# Antibody Fv replacements against a Hibiscus trionum transcription repressor

The target is a transcription repressor from Hibiscus trionum, possibly just one domain of the protein. Its site is a mostly helical surface where hydrophobic side chains lie among charged ones.

Target sequence: MMVAPRTAEEKGAESVAVVKKSEDPYEDFKRSMLEMIMEKHMFEARDLEQLLQSFLSLNSKQHHRTIVDAFTEIWEALFCD

Starting Fv: VH: QVQLVQSGAELKKPGSSVKVSCKASGYTFTDYDMNWVKQAPGQGLEWIGRIDPEDGETHYNQDFKDKATLTVDKSTNTAYMELSSLRSEDTAVYYCARSSVIKITDWGQGTLVTVSS VL: DIQMTQSPSTLSASVGDRVTITCKASENVKPFLSWYQQKPGKAPKLLIYGVPQKATGVPSRFSGSGSGTDFTLTISSLQPDDFATYYCGQIYFVPPTFGQGTKVEVK

A model of the two together, with the target as the first chain:
């Protein structure tokens, strides 16, 4: 079971979570990240770092590699220099 | 302004231990992980471990798990690294380094530990 | 473990030269890849993080680039203050790892 934040927050900050039952966790994490980026206009590196921290803090360690893989794909798409 | 101020140089004999301190200021101590990094003379950087100051959770490089012990004192905003059973190959400069989830943001000035028989 | 291989190990250059240092990582670490500068007797200093992001106060002549597993630090016009050792590194994946360093010295 995976959890997606509704707000991006720093370590220790209050958060709002959406709990999902997922058959494709990679695509669901990626979609959740993209939705939050677009909704909250999170296009700066600082925003994306906060986004990553939020997803890692809300999900158990077994999902962390999947979260990081999805995040890396998004990062590469946003900062293609 | 973020500052990480480390304790002074140490001259130690083989078999003894040393405790290096790193006093943090200019930020909320519990919001960032504290890392320790070894640099032997003329060599590169080798990560020892890190500690989350909020709850004391640690991660160690496997090569250092029987050598280094990391602690924090939240009341003084100070991180500590203790090295045990010192040997000549432990001679190095040791850095504390504050990190966010993706980068090291700040480094202490380094502490030279010399192990000499 | 994520291995980092820098090249060259040593580079001789003159003031005004364009300097290029490479770092090859064993996996895609772009959001987590940083470059550090270290002068003798001093602590490392962050230059580039999460390629291509620049740390605060870093001169415009420094830039990071790359994708996938291949990353480059470029100094567009070398200044006297830039003679130092440069390290790539990543700290998210345990264990954090660094490249072996590239010493940039006077030609």
């Amino acid at each position: 079971m995976m959890v997606a934040p509704r707000t991006a927050e720093e370590k220790g900050a209050e958060s709002v979570a959406v709990v999902k039952k997922s058959e494709d966790p990679y695509e669901d994490f990626k979609r959740s990240m993209l939705e939050m980026i677009m909704e909250k206009h999170m296009f700066e590196a600082r925003d994306l770092e906060q986004l990553l921290q939020s997803f890692l803090s809300l999900n158990s360690k077994q999902h962390h590699r999947t979260i990081v893989d999805a995040f890396t794909e998004i990062w590469e798409a946003l900062f293609c220099d | 302004q973020v500052q990480l101020v480390q304790s002074g140089a140490e001259l130690k004999k083989p078999g003894s231990s040393v405790k290096v301190s790193c006093k943090a200021s200019g930020y909320t101590f519990t919001d960032y992980d504290m890392n320790w990094v070894k640099q032997a003379p003329g060599q590169g950087l080798e990560w020892i471990g890190r500690i989350d100051p909020e709850d004391g959770e640690t991660h160690y490089n496997q090569d250092f798990k029987d050598k280094a012990t990391l602690t924090v004192d939240k009341s003084t905003n100070t991180a500590y690294m203790e090295l045990s059973s010192l040997r000549s190959e432990d001679t190095a400069v040791y850095y504390c380094a504050r990190s966010s989830v993706i980068k090291i943001t700040d480094w202490g000035q380094g502490t030279l530990v010399t192990v000499s028989s | 473990d994520i291995q980092m291989t820098q090249s060259p190990s040593t580079l001789s250059a003159s003031v005004g030269d364009r300097v290029t240092i490479t770092c090859k990582a064993s996996e895609n670490v772009k959001p987590f890849l940083s470059w550090y500068q270290q002068k003798p007797g001093k602590a490392p200093k962050l230059l580039i993080y999460g390629v291509p992001q620049k740390a605060t106060g870093v001169p415009s002549r420094f830039s990071g680039s790359g994708s996938g597993t291949d990353f480059t630090l470029t100094i567009s016009s070398l200044q006297p203050d830039d003679f130092a050792t440069y390290y790539c590194g990543q700290i998210y994946f345990v264990p954090p790892t660094f490249g072996q360093g590239t010493k940039v010295e006077v030609k």

All structures and binding effects here are computed, and none is measured. Numbering is sequential along each chain. Antibody residues carry a VH or VL label, and unlabelled residues belong to the target.

In the starting model, CDR-H3 meets Glu49 and Leu52, and CDR-H2 reaches Lys61. The VL loops cover a stretch that includes Val68, Phe71, Thr72, Trp75 and Glu76. Each mutant is compared with the parent sequence, meaning the best design so far.

## VH p.Ile102Gln and VL p.Pro31Gly

VH Ile102 rests against Glu49, and VL Pro31 against Phe71, Thr72 and Trp75. The mutant comes out far behind in the prediction. It has no reliable placement on the target, perhaps because both replacements remove nonpolar surface and glycine loosens the loop.

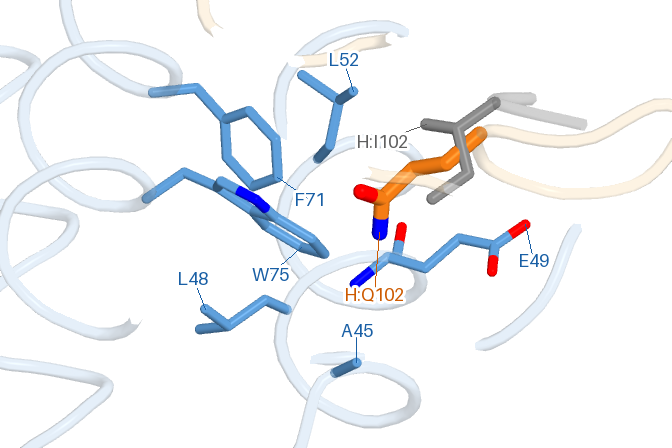
VH p.Ile102Gln is laid onto the parent's pose near Glu49, Leu52 and Trp75, with the old side chain gray, the new one orange and target residues blue. Throughout, dashed lines are the polar contacts of just the one model drawn; the text follows the consensus of the predictions, so the two can differ.

## VH p.Asp52Asn, VL p.Pro31Asn and VL p.Gly50Pro

VH Asp52 has no lasting contact, VL Pro31 lies on the patch around Trp75, and the VL Gly50 backbone hydrogen-bonds to Trp75. The prediction puts this mutant far behind. No dependable pose emerges. Asparagine may suit the patch poorly, and proline may distort the bonding backbone.

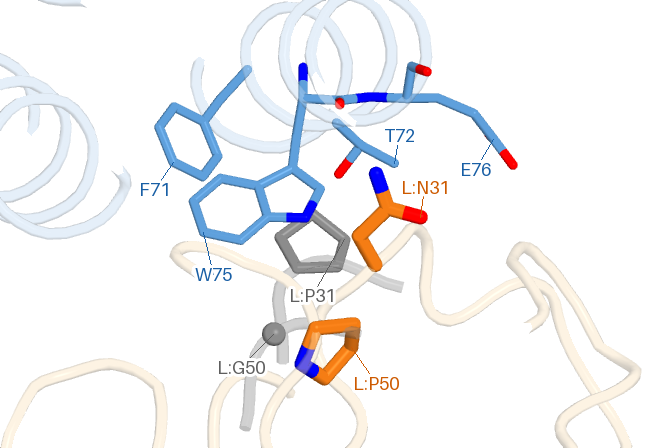
VL p.Pro31Asn and p.Gly50Pro are overlaid on the parent's pose beside Phe71, Thr72, Trp75 and Glu76.

## VL p.Lys30Arg and VL p.Pro31Ile

VL Lys30 leans on Glu76, while VL Pro31 touches Phe71, Thr72 and Trp75. This pair comes out ahead in the prediction and becomes the parent sequence.

VL Arg30 forms a salt bridge with Glu76 and lies against Thr72. VL Ile31 keeps the proline's partners and adds Glu76. The pose shifts, letting VH Asp52 and VH Asp55 pair with Lys61 and VH Val101 reach Val68. VH Ser100 and VH Ile102 leave Glu49, and VL Glu27 loses Arg65. Better charge pairing and a branched hydrophobic side chain plausibly outweigh those losses, though neither replacement is tested alone.

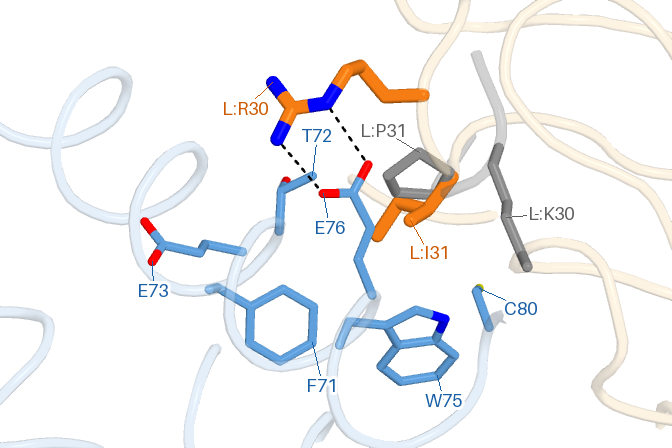
VL p.Lys30Arg and p.Pro31Ile appear near Thr72, Trp75 and Glu76, with the old binder laid onto the new pose.

## VL p.Ile31Tyr and VL p.Gly50Met

VL Ile31 covers Phe71, Thr72, Trp75 and Glu76, and VL Gly50 bonds to Trp75. Here the mutant falls far behind in the prediction. VL Tyr31 hydrogen-bonds to Glu76 and touches Cys80, while VL Met50 lies on Trp75 without the backbone bond. VL Arg30 trades Glu76 for Asp69. The added bulk seems to displace the close fit around Trp75.

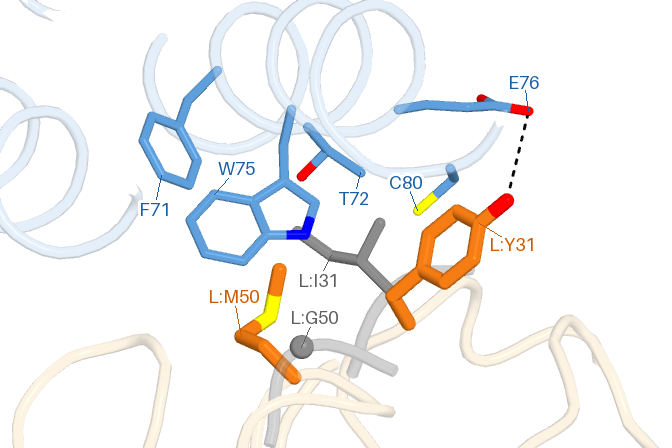
VL p.Ile31Tyr and p.Gly50Met are shown with Trp75, Glu76 and Cys80.

## VH p.Tyr32Asn, VH p.Ile102Leu and VL p.Pro96Phe

Of these positions, only VH Ile102 holds a steady contact, with Trp75. The mutant comes out ahead in the prediction, and all three replacements carry forward. VH Leu102 spans Glu49, Phe71 and Trp75, while VH Asn32 and VL Phe96 stay off the target. Leucine's branch sits farther from the backbone and may fit the aromatic patch better, but the other replacements could contribute indirectly.

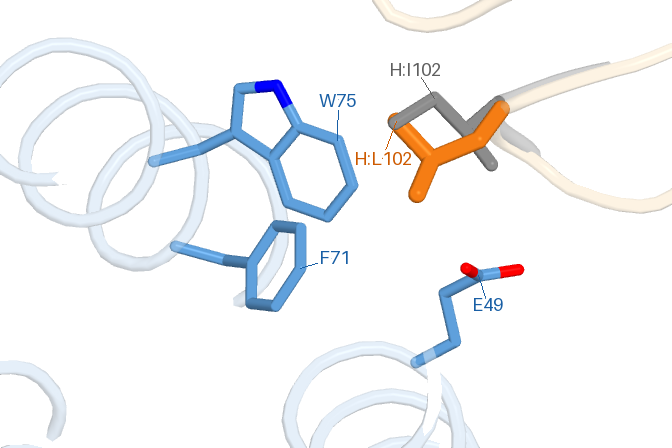
VH p.Ile102Leu is drawn with Glu49, Phe71 and Trp75.

## VH p.Asp52Phe and VL p.Arg30Met

VH Asp52 pairs with Lys61, and VL Arg30 pairs with Glu76 while touching Thr72. In the prediction, the result lands far behind. VH Phe52 finds no steady partner, and VL Met30 keeps only Thr72. The pose moves, and VH Asp55 also loses Lys61. Removing complementary charges at both ends of the site is the likely cost.

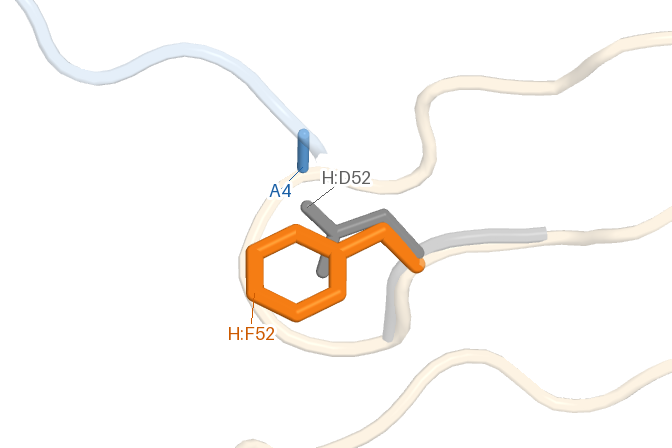
VH p.Asp52Phe is shown near Ala4, with the old binder superposed on the new pose.

## VH p.Gly56Asp and VL p.Tyr92Arg

Neither VH Gly56 nor VL Tyr92 touches the target consistently in the current parent. The prediction places the mutant ahead, making it the new parent sequence. The new side chains also lack steady partners, so contacts do not explain the gain.

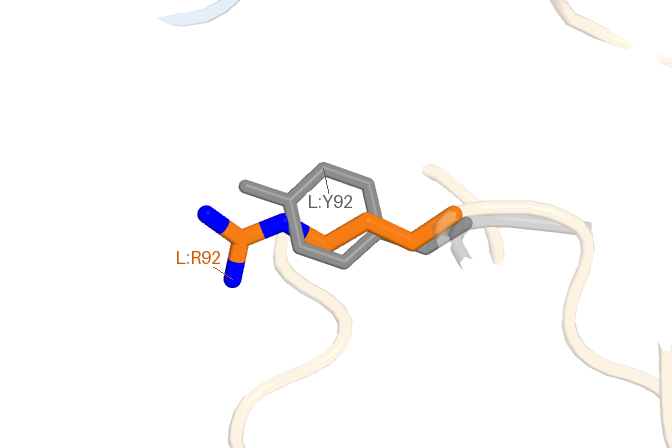
VL p.Tyr92Arg is shown with no target residue close enough to draw.

## VH p.Glu57Asp, VH p.Leu102Thr and VH p.Lys103Ser

VH Glu57 forms a salt bridge with Lys61, and VH Lys103 with Glu49. VH Leu102 touches Glu49, Phe71 and Trp75. This combination comes out behind in the prediction. Both salt bridges disappear, and VH Thr102 retains only Phe71. Reach probably matters, since even the charge-preserving aspartate loses its partner.

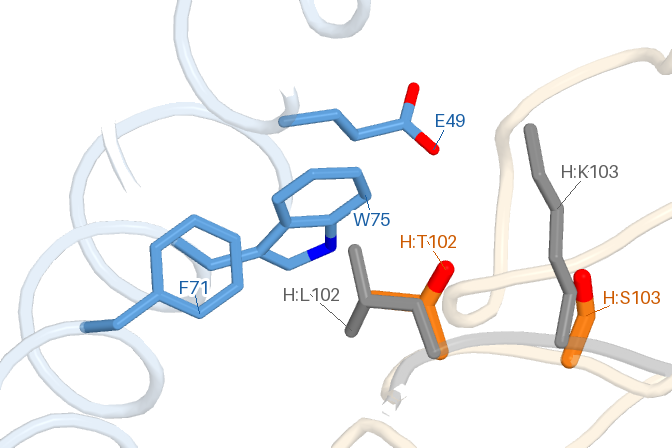
VH p.Leu102Thr and p.Lys103Ser appear beside Glu49, Phe71 and Trp75.

## VH p.Asp55Asn, VL p.Phe32Gly and VL p.Tyr49Arg

VH Asp55 pairs with Lys61, and VL Phe32 rests on Val68. The framework residue VL Tyr49 hydrogen-bonds to Glu49 and lies against Trp75. The mutant ends up far behind in the prediction. Its position on the target is unresolved, plausibly because a charge and both aromatic rings go at once.

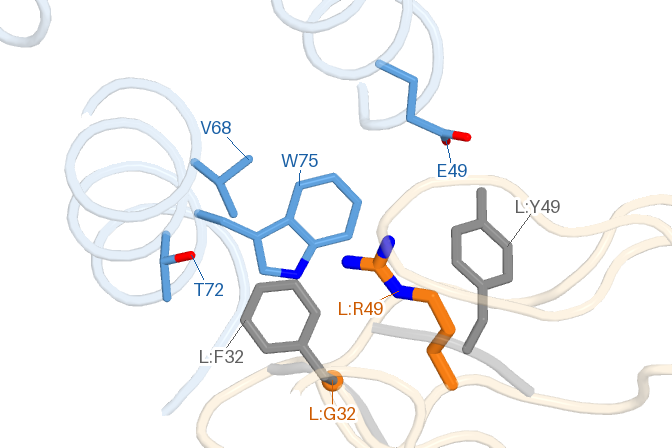
VL p.Tyr49Arg and p.Phe32Gly are laid onto the parent's pose near Glu49, Val68, Thr72 and Trp75.

## VH p.Asp55Asn and VH p.Leu102Tyr

VH Asp55 engages Lys61, while VH Leu102 sits against Glu49, Phe71 and Trp75. Together the replacements come out far behind in the prediction. VH Asn55 loses Lys61. In a shifted pose, VH Tyr102 hydrogen-bonds to Glu49 and Gln53 and meets Leu52 and Val68. The salt bridges from VH Glu57 and VH Lys103 vanish, suggesting that the new hydrogen bonds are a poor exchange.

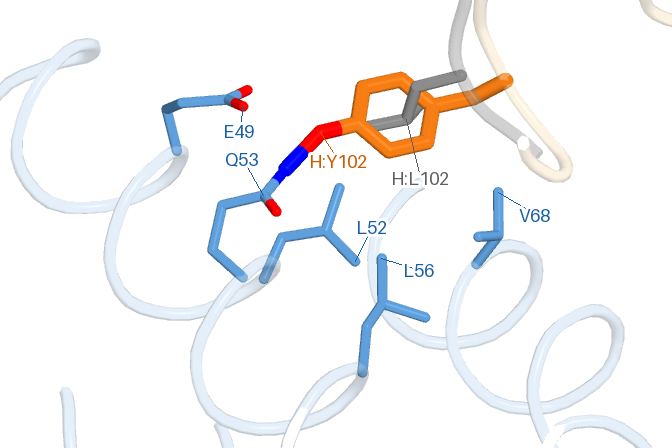
VH p.Leu102Tyr is drawn with Glu49, Leu52, Gln53 and Val68, the old binder laid onto the new pose.

## VL p.Ile31Thr and VL p.Phe32Tyr

VL Ile31 now touches Thr72, Trp75 and Glu76, and VL Phe32 touches Val68. The prediction leaves this mutant far behind. It yields no trustworthy pose. Each replacement adds a hydroxyl, which may be costly to bury against nonpolar surface.

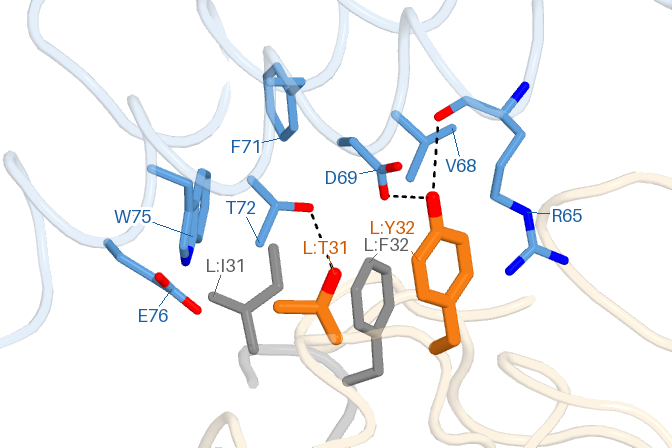
VL p.Ile31Thr and p.Phe32Tyr are shown with Val68, Thr72, Trp75 and Glu76.

## VL p.Ile31His and VL p.Gly50Trp

VL Ile31 and VL Gly50 both meet Trp75, by side chain and backbone respectively. The mutant comes out behind in the prediction. VL His31 touches Trp75 and hydrogen-bonds to Asp81, while VL Trp50 covers Phe71 and Trp75 and bonds to Thr72. The pose shifts, and VH Asp55 and VH Glu57 release Lys61 as VH Glu54 picks it up. The rings apparently gain local contact at the expense of the wider fit.

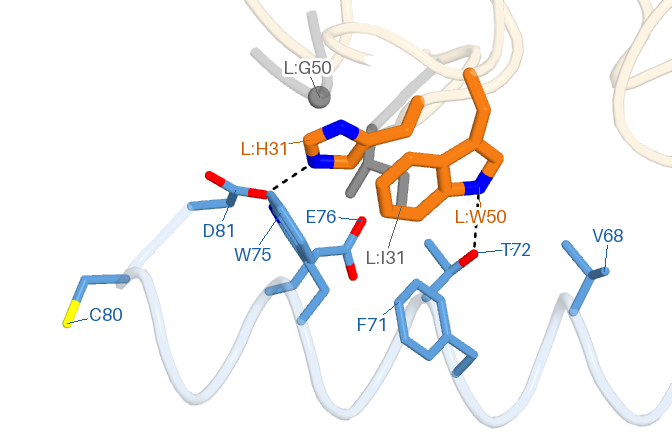
VL p.Ile31His and p.Gly50Trp appear with Phe71, Thr72, Trp75 and Asp81.

## VH p.Asp52Thr, VH p.Asp55Glu and VL p.Ile31Ala

Both VH aspartates pair with Lys61, and VL Ile31 lies on Thr72, Trp75 and Glu76. The prediction has this mutant far behind. VH Thr52 loses contact, VH Glu55 only grazes Lys61, and VL Ala31 hardly reaches the isoleucine's partners. Alanine is probably too small, and the acidic cluster seems to need geometry as well as charge.

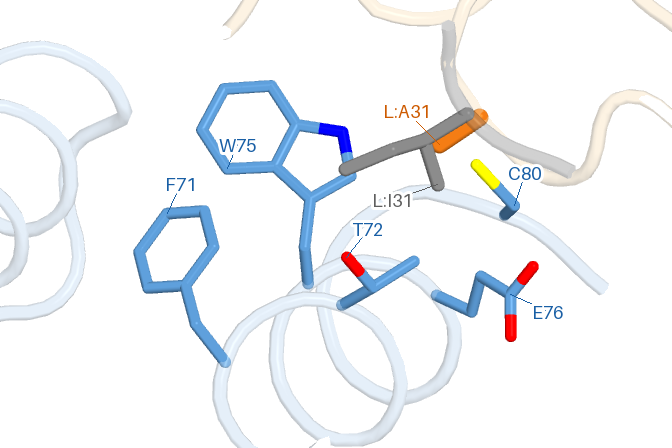
VL p.Ile31Ala is shown beside Thr72, Trp75 and Glu76.

## VH p.Glu57Val and VL p.Gln53Phe

VH Glu57 pairs with Lys61, and VL Gln53 rests on Ala45 and Trp75. This mutant trails far behind in the prediction. VH Val57 has no steady partner, while VL Phe53 meets Glu49, Phe71 and Trp75. The Fv shifts, separating VH Asp55 from Lys61 and VH Val101 from Leu52. The aromatic contacts apparently cannot offset the lost charge and altered pose.

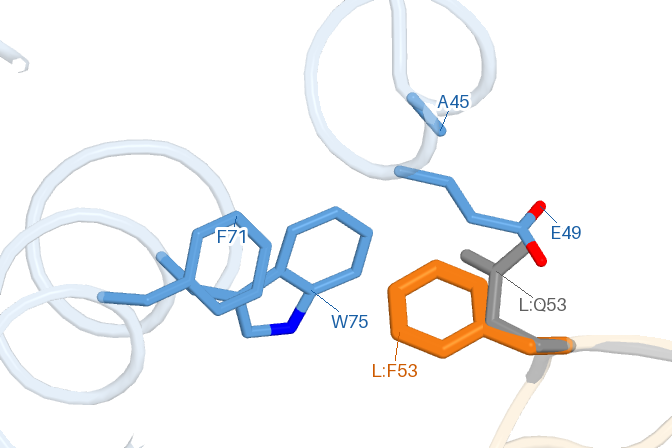
VL p.Gln53Phe is drawn near Ala45, Glu49, Phe71 and Trp75, with the old binder placed on the new pose.

## VL p.Arg30His and VL p.Phe32His

VL Arg30 touches Thr72 and pairs with Glu76, and VL Phe32 covers Val68. The histidines come out far behind in the prediction. VL His30 hydrogen-bonds to Glu76, and VL His32 to Thr72, probably weak substitutes for a salt bridge and hydrophobic packing. VL Arg92 gains a salt bridge with Asp69 but approaches the like-charged Arg65.

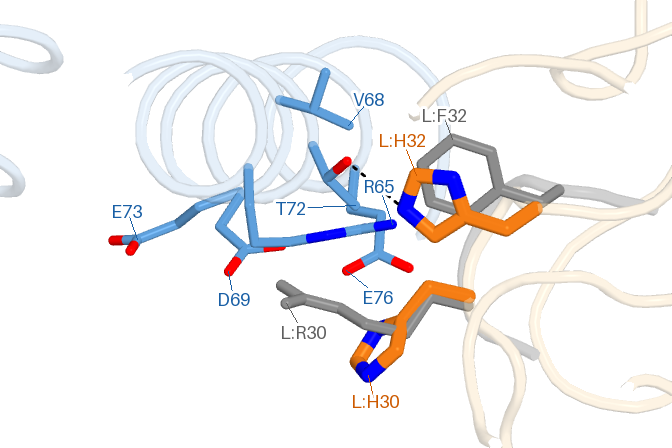
VL p.Arg30His and p.Phe32His appear with Val68, Thr72 and Glu76.

## VH p.Asp55Thr and VL p.Gly50Arg

VH Asp55 pairs with Lys61, and the VL Gly50 backbone bonds to Trp75. In the prediction, this pair drops far behind. VL Arg50 forms a salt bridge with Glu49, but the pose moves, and both VH Thr55 and VH Glu57 are left without Lys61. The lost acid and the long new side chain may each upset the fit.

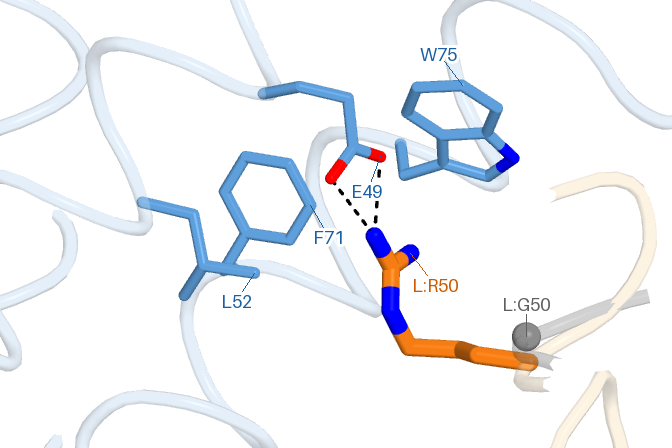
VL p.Gly50Arg is shown near Glu49, Phe71 and Trp75, with the old binder overlaid on the new pose.

## VH p.Val101Met and VL p.Gly50Met

VH Val101 sits on Leu52 and Val68, and VL Gly50 bonds to Trp75. The mutant comes out behind in the prediction. VH Met101 reaches Leu56, His64 and Val68, and VL Met50 lies on Phe71 and Trp75. VH Leu102 leaves Trp75 and VH Lys103 loses Glu49, suggesting that the longer side chains crowd CDR-H3.

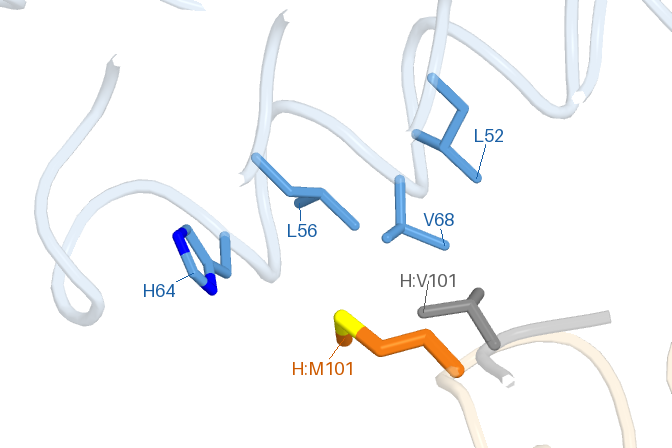
VH p.Val101Met is drawn with Leu52, Leu56, His64 and Val68.

## The resulting design

The best design carries VH p.Tyr32Asn, p.Gly56Asp and p.Ile102Leu with VL p.Lys30Arg, p.Pro31Ile, p.Tyr92Arg and p.Pro96Phe. It comes out far ahead of the start in the prediction, with a confidently modelled interface.

Final Fv: VH: QVQLVQSGAELKKPGSSVKVSCKASGYTFTDNDMNWVKQAPGQGLEWIGRIDPEDDETHYNQDFKDKATLTVDKSTNTAYMELSSLRSEDTAVYYCARSSVLKITDWGQGTLVTVSS VL: DIQMTQSPSTLSASVGDRVTITCKASENVRIFLSWYQQKPGKAPKLLIYGVPQKATGVPSRFSGSGSGTDFTLTISSLQPDDFATYYCGQIRFVPFTFGQGTKVEVK

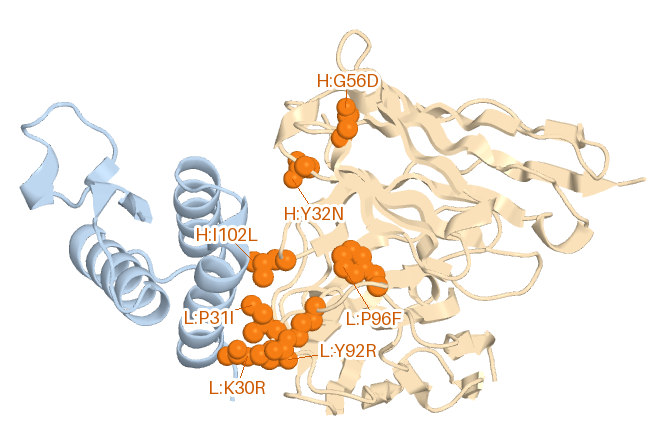
The final complex shows the target in pale blue, the binder in pale orange and side chains that differ from the start as orange spheres.

## What this target wants from a binder

Every mutant combines replacements, so preferences at single positions are inferences. The predictions favor complementary charges around the site: VH Asp52, VH Asp55 and VH Glu57 at Lys61, VH Lys103 at Glu49, and VL Arg30 at Glu76.

Between these, they favor closely fitted hydrophobic side chains. VL Ile31 and VH Leu102 meet the Trp75 patch, VH Val101 covers Leu52 and Val68, and VL Phe32 also rests on Val68. VL Tyr49, VL Gln53 and the backbone of VL Gly50 complete the hold on Trp75.

The predictions argue against removing or resizing the charged side chains, making the hydrophobic positions smaller or more polar, and adding bulk at VL 31, VL 50, VH 101 or VH 102. Above all, they disfavor gaining a local contact at the cost of the established salt bridges.